The target is an SRPBCC family protein from Bacillaceae.

Target sequence: MIRSKNVREIECYTFENEIEADIQLVFECLNDDEHVLKWNSLIIENISEVPKDEIKVGSTYISRQKFEKKVFEAKATYTKYTPPYKVAVETDTKEGISRTEYTLKEFDEGTILQVRVTLLPSNWYYKILTNLMKWSFKFIYDDQFKSFIDYVYDVQYERDVRG

Starting minibinder sequence: RREERLERRLRRLRERRRERRRKLAAIVAYYVALIAIVSSLFGGSSDDDEAAMFLAYFFYDHAITIVATAMDTDERDKRREERLERRLRRQ

Predicted starting complex, target first:
């Protein structure tokens, strides 16, 4: 229950932005593999072990990702899952335990998206290396999430045109 | 209005593409400097050579991933920019 690991976590990235779209559409674009593969430049596919309507805390999926023309797989575990408001996953990597939390909030004209990424480093030198690199994480993730917002607007436009 | 939204999207997209190029150059320079520092500080023995090589590959792999991701995103944004321009001209 109580461990000092949370005290040692590094906050690698935070993002908050307003999206002029309905919360259900934003959540769909964020979470459904059909959409994720179109806006996220690093993910090749996600392989779920359970149907979407059976996802709960503890459910896992495997993400196939591209790194320097190599394909590798990462197993992700849901630590929070309350659609359409909150999703959190954690991934065990050699650098440590990576946690990503998405929070969606409704407001008058759309949805506020909040993203928080942390790393619990596996050792002292990965802690130092991550701190040296985290400002570059800010650039890449900001760019990706702004591209995500544009993708949401593309989907919104296409649905409005069809009817 | 939908037209006003399209104009905002196009302006923001163009600005983002310009900013991406500037920030990418700074990030690449930063990682090149890190690799040079590691090579300077740890070169000289076989044990130091292994640590230096590990750190150099680690920074190199990270930098290459950043560059590849940024280039892919820019290509998608370029295509999106062209689509938005066509939509506005038809309005």
């Amino acid at each position: 229950m109580i461990r000092s690991k949370n005290v040692r976590e590094i906050e690698c990235y935070t993002f908050e932005n307003e999206i002029e779209a309905d919360i259900q559409l934003v959540f769909e674009c964020l979470n459904d593999d059909e959409h994720v593969l179109k806006w996220n430049s690093l993910i090749i596919e996600n392989i779920s072990e359970v149907p979407k309507d059976e996802i709960k805390v503890g459910s896992t999926y495997i993400s196939r990702q591209k790194f320097e023309k190599k394909v590798f797989e990462a197993k992700a575990t849901y630590t929070k899952y309350t659609p359409p408001y909150k999703v959190a996953v954690e991934t065990d990597t050699k650098e440590g335990i990576s946690r990503t939390e998405y929070t969606l909030k409704e407001f008058d004209e759309g949805t506020i998206l909040q993203v928080r990424v942390t790393l619990l480093p596996s050792n002292w030198y990965y802690k130092i290396l991550t701190n040296l690199m985290k400002w570059s994480f800010k650039f890449i993730y900001d760019d990706q999430f702004k591209s995500f917002i544009d993708y949401v607007y593309d989907v919104q436009y296409e649905r409005d045109v069809r009817g | 209005r939908r037209e006003e939204r399209l104009e905002r999207r196009l302006r923001r997209l163009r600005e983002r593409r310009r900013e991406r190029r500037r920030k990418l150059a700074a990030i690449v320079a930063y990682y090149v400097a890190l690799i040079a520092i590691v090579s300077s500080l740890f070169g000289g023995s076989s044990d130091d050579d292994e640590a230096a090589m590990f750190l150099a590959y680690f920074f190199y792999d990270h930098a290459i991933t950043i560059v590849a991701t940024a280039m892919d995103t820019d290509e998608r944004d370029k295509r999106r920019e062209e689509r938005l321009e066509r939509r506005l001209r038809r309005q």

The structures, and every effect on binding reported here, come from computation rather than experiment.

The first candidate changes the binder's threonine 65 to leucine and arginine 87 to tryptophan, and is predicted to be better able to bind. Both sit on the second helix. Leu65 keeps threonine's contact with target Phe67, offering it a fully nonpolar partner. Trp87 gives up a salt bridge to target Glu158 but lies against Asp154, Tyr157 and Glu158. Broader packing probably outweighs the lost charge pair, though neither change is tested alone. This candidate becomes the incumbent.

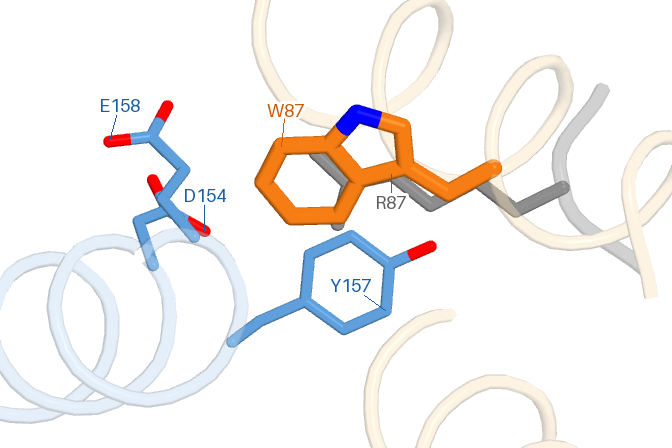
Arginine 87 to tryptophan, with the old side chain gray, the new one orange, and target Asp154, Tyr157 and Glu158 blue. Dashes in these pictures mark polar contacts in a single prediction; the text counts only contacts that most of the models share.

Changing leucine 6 to methionine and phenylalanine 58 to glutamine yields a binder expected to grip less firmly than the incumbent. On the first helix, Met6 meets target Tyr157 as leucine does. On the second, Phe58 rests against target Leu129 and Met133, whereas glutamine reaches only Leu129. A polar amide is probably a poor substitute for a ring on this greasy patch.

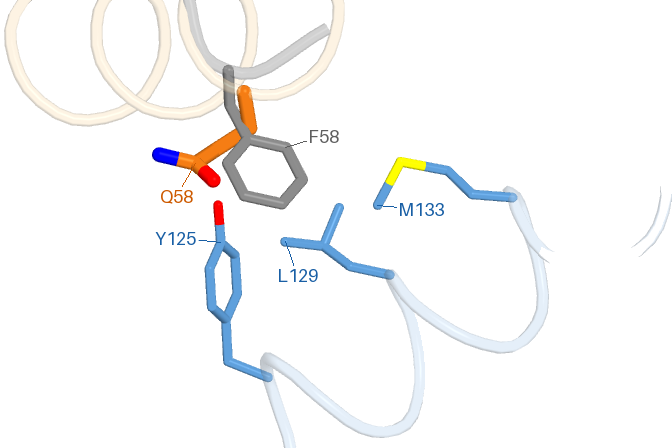
Phenylalanine 58 to glutamine, with target Tyr125, Leu129 and Met133.

Introduced together, arginine 80 to tyrosine and tryptophan 87 to aspartate severely impair predicted binding. Tyr80, on the second helix, still touches target Asp154, but loses arginine's salt bridge to it and the contact with Asp150. Asp87 keeps none of tryptophan's packing. Removing a positive charge and adding a negative one likely suits this acidic stretch of the target badly.

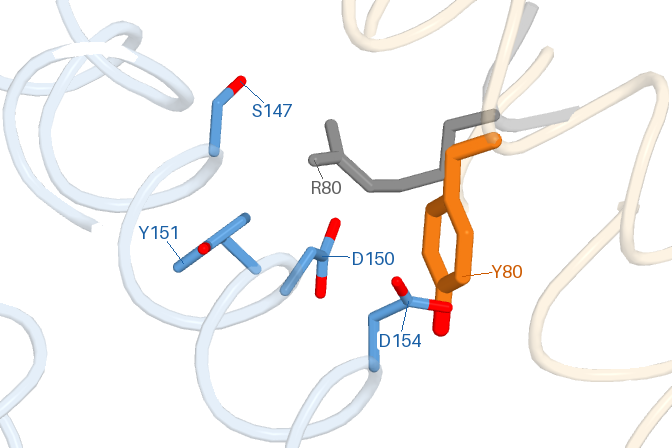
Arginine 80 to tyrosine, with target Ser147, Asp150, Tyr151 and Asp154.

Changing phenylalanine 59 to leucine and alanine 68 to serine seems to leave computed affinity intact. In the second helix, position 59 shifts from target Leu129 to Met133, trading one hydrophobic partner for another. Ala68 only grazes target Glu68, and serine finds no lasting partner. The incumbent stays.

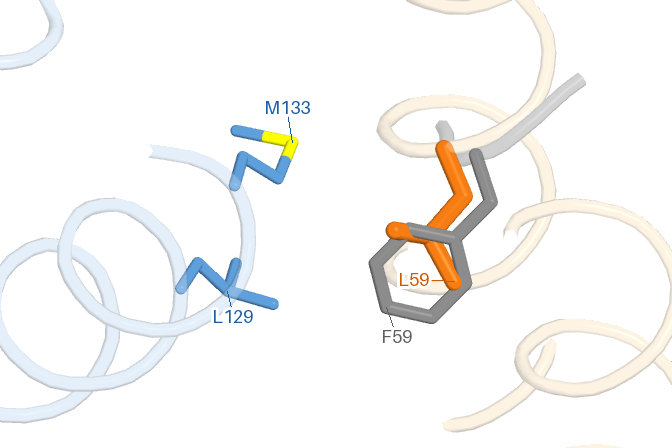
Phenylalanine 59 to leucine, with target Leu129 and Met133.

The candidate with leucine 6 to methionine and arginine 80 to glutamine is predicted to be less able to bind. Met6 again preserves the contact with target Tyr157. Gln80 replaces the salt bridge to target Asp154 with a neutral hydrogen bond and no longer touches Asp150. The missing charge is a plausible cause, although Met6 has now appeared in two weaker candidates and may contribute.

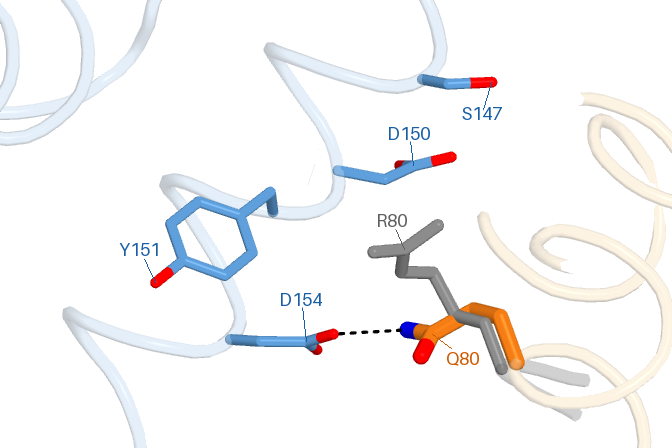
Arginine 80 to glutamine, with target Ser147, Asp150, Tyr151 and Asp154.

Changing alanine 26 to arginine and phenylalanine 59 to valine gives a binder modelled to hold on about as firmly as the incumbent. Ala26, on the first helix, only brushes target Trp135, and arginine settles on nothing. Val59 touches both Leu129 and Met133 of the target, again suggesting that a smaller hydrophobic residue suffices here. Neither change is kept.

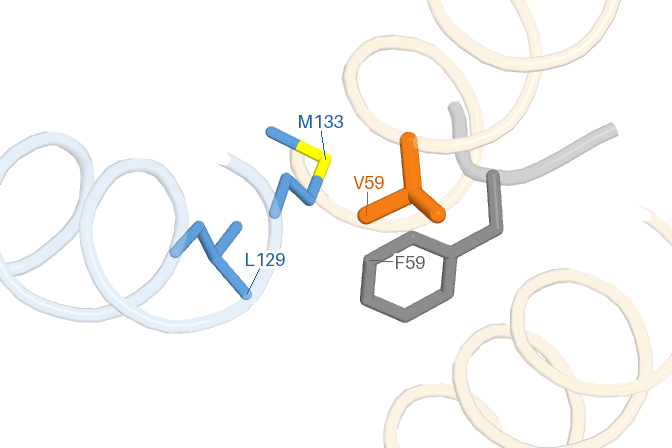
Phenylalanine 59 to valine, with target Leu129 and Met133.

When made in the incumbent, lysine 23 to methionine and arginine 76 to lysine improve predicted binding. On the first helix, Met23 lies against target Phe139 as lysine does, but brings no charge to that nonpolar surface. On the second, Lys76 retains arginine's hydrogen bond to the backbone of target Lys38 and adds one to that of Asn40. Binder Arg80 also gains a hydrogen bond to target Ser147. Either change could account for the gain, and both pass into the new incumbent.

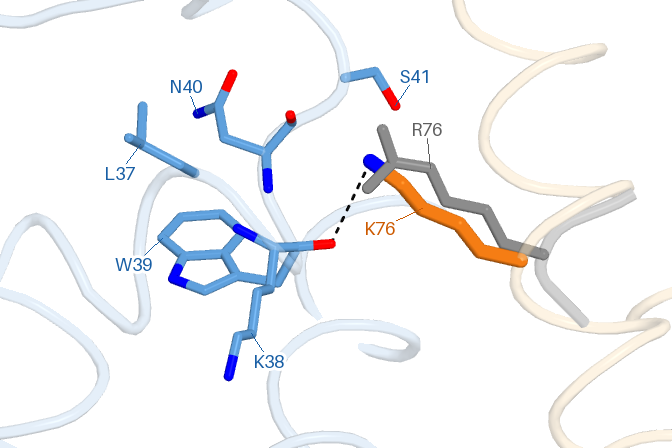
Arginine 76 to lysine, with target Leu37, Lys38, Trp39, Asn40 and Ser41.

Changing aspartate 61 to glutamate and alanine 68 to glutamine appears to leave predicted affinity where it is. The longer Glu61, on the second helix, settles against target Phe67, which aspartate scarcely reaches. Gln68 forms hydrogen bonds to the backbone of target Lys66 and Glu68. The contacts do not explain why these additions bring no benefit, and the incumbent stands.

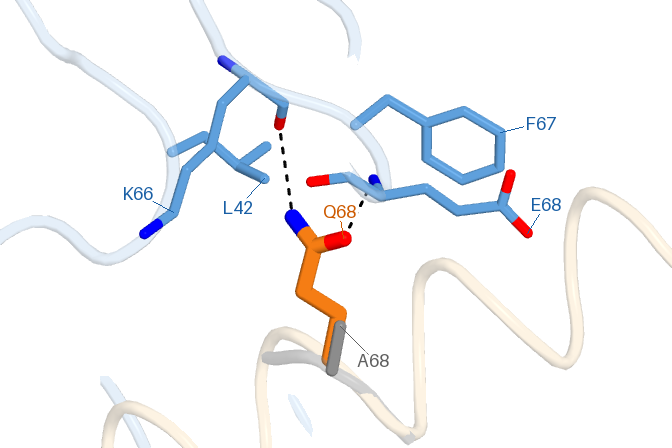
Alanine 68 to glutamine, with target Leu42, Lys66, Phe67 and Glu68.

With tyrosine 31 to tryptophan and phenylalanine 54 to leucine, the binder is expected to bind less well. Tyr31, on the first helix, touches target Met133 and Ser136 and hydrogen-bonds to the serine, while tryptophan keeps only Met133. On the second helix, Leu54 nearly loses phenylalanine's contact with target Tyr125. Both changes give something up, so the cost cannot be assigned to one.

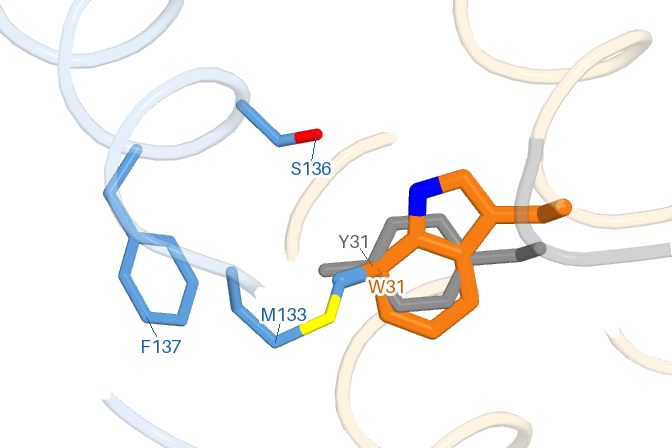
Tyrosine 31 to tryptophan, with target Met133, Ser136 and Phe137.

Changing lysine 76 to tyrosine and arginine 83 to proline produces a far weaker predicted grip. Tyr76 leans on target Tyr151, abandoning the backbone hydrogen bonds to Lys38 and Asn40. Pro83 loses arginine's salt bridge to target Asp154 and, lacking an amide hydrogen, may distort the second helix. Binder Arg5, Leu6 and Arg9 lose contacts too, suggesting a wider disturbance.

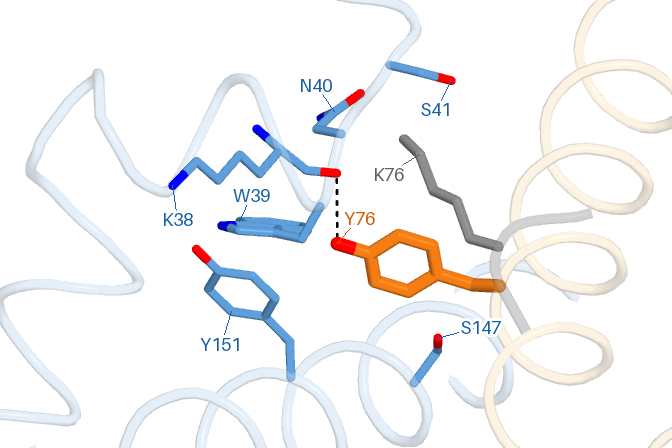
Lysine 76 to tyrosine, with target Lys38, Trp39, Asn40, Ser41, Ser147 and Tyr151.

Introducing arginine 20 to isoleucine and leucine 55 to tyrosine has no appreciable effect on computed binding. Ile20, on the first helix, stays against target Asp143 without the salt bridge, and Tyr55, on the second, takes over leucine's contact with target Leu129. That bridge may be dispensable because binder Arg16 also pairs with the same aspartate. The incumbent is retained.

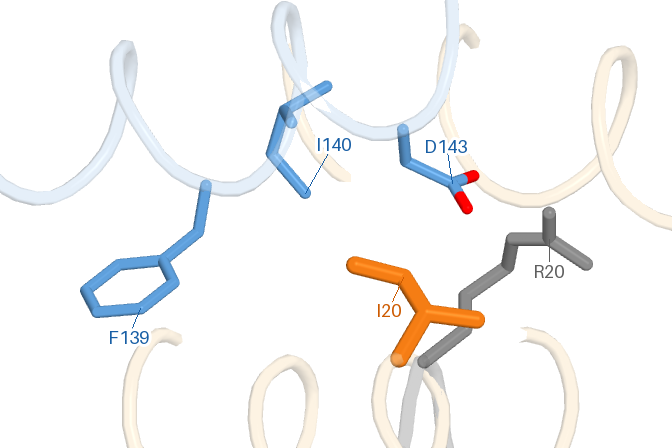
Arginine 20 to isoleucine, with target Phe139, Ile140 and Asp143.

Changing arginine 9 to isoleucine and alanine 70 to methionine seems to diminish modelled affinity. From the first helix, Arg9 forms salt bridges with target Asp150 and Asp154, hydrogen-bonds to the Asp150 backbone and lies against Tyr153. Isoleucine does none of this. Met70 adds packing from the second helix onto target Phe139 and Ile140, apparently too little to compensate.

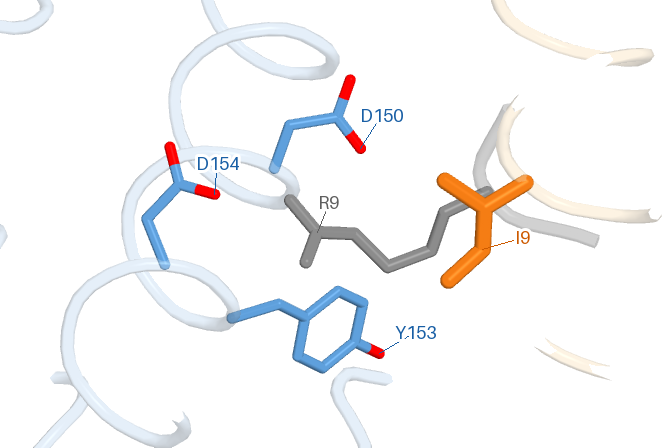
Arginine 9 to isoleucine, with target Asp150, Tyr153 and Asp154.

The candidate carrying isoleucine 27 to threonine and arginine 80 to glutamate is predicted to be much less able to bind. Ile27, on the first helix, nestles among target Trp135, Ser136 and Phe139, a surface the smaller, polar threonine hardly reaches. Glu80 puts a negative charge beside target Asp154 in place of a salt bridge. Lost packing and repulsion probably both contribute.

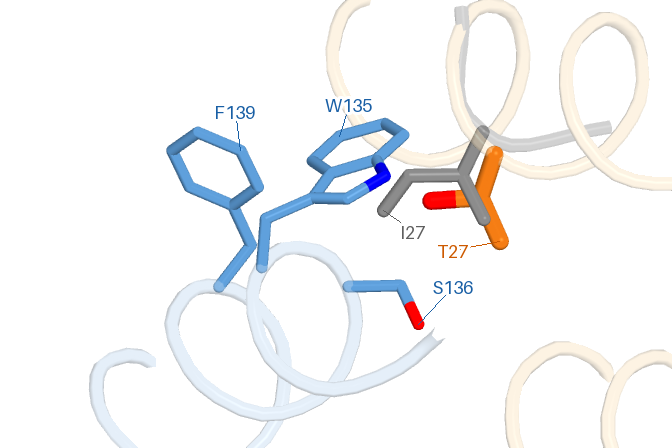
Isoleucine 27 to threonine, with target Trp135, Ser136 and Phe139.

Changing arginine 9 to glutamine and arginine 16 to glycine yields a binder expected to hold the target far less firmly. Gln9 merely skims target Tyr153, while Gly16 forfeits salt bridges to target Asp143 and Asp150 and contact with Lys146. The first helix thus loses much of its charge pairing, and flexible glycine may also destabilize it.

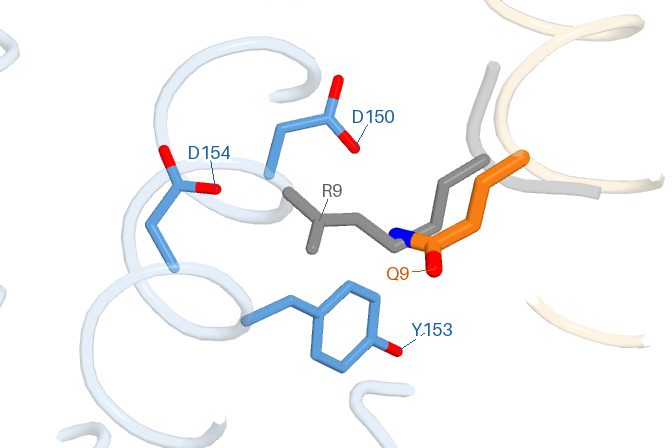
Arginine 9 to glutamine, with target Asp150, Tyr153 and Asp154.

Made together, leucine 6 to aspartate and arginine 9 to tryptophan impair predicted binding. Asp6 lets go of target Tyr157, as does binder Arg2. Trp9 hydrogen-bonds to target Asp150 and rests against it and Tyr153, but cannot form salt bridges. The lost charge, the lost leucine packing or both may be responsible.

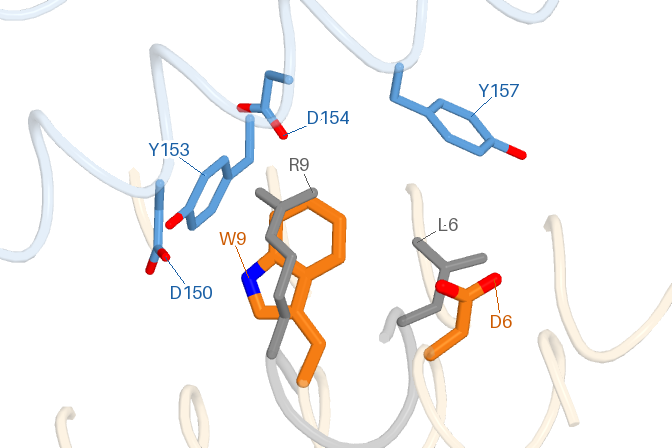
Arginine 9 to tryptophan and leucine 6 to aspartate, with target Asp150, Tyr153, Asp154 and Tyr157.

The best design is therefore the seventh candidate, which carries lysine 23 to methionine, threonine 65 to leucine, arginine 76 to lysine and arginine 87 to tryptophan. It is predicted to bind far better than the starting design, with a confidently modelled interface.

Final sequence: RREERLERRLRRLRERRRERRRMLAAIVAYYVALIAIVSSLFGGSSDDDEAAMFLAYFFYDHAILIVATAMDTDEKDKRREERLERWLRRQ

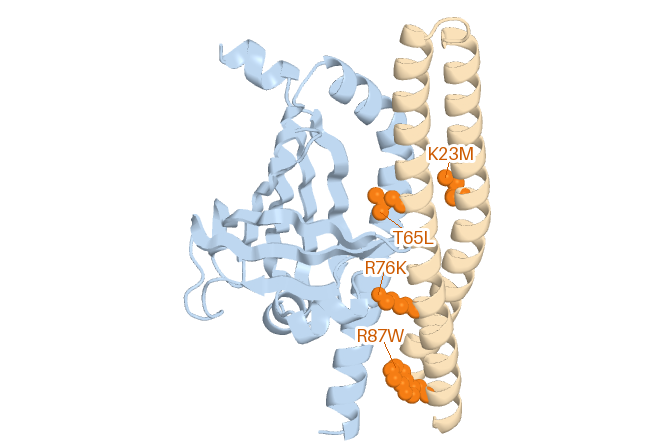
The final complex, with the target pale blue, the binder pale orange and side chains that differ from the start as orange spheres.

Against this target, the predictions favor positive charge facing its Asp143, Asp150 and Asp154, supplied by binder arginines 9, 16, 80 and 83. The case is strongest at 9 and 80, where every replacement appears in a weaker candidate, though always alongside another change. They also favor nonpolar side chains on the target's hydrophobic surfaces: binder Met23 and Ile27 on target Phe139, binder Phe58 on target Leu129 and Met133, binder Leu65 on target Leu42 and Phe67, and binder Leu6 and Trp87 on target Tyr157. The preferred binder also keeps the ring of Phe54 and the hydrogen bonds of Tyr31 and Lys76.

Binder positions 20, 26, 55, 59, 61 and 68 tolerate the changes tried, without evident gain. The predictions argue against acidic residues near the target's acidic helix, polar replacements at hydrophobic contacts, and proline or glycine within the binding helices.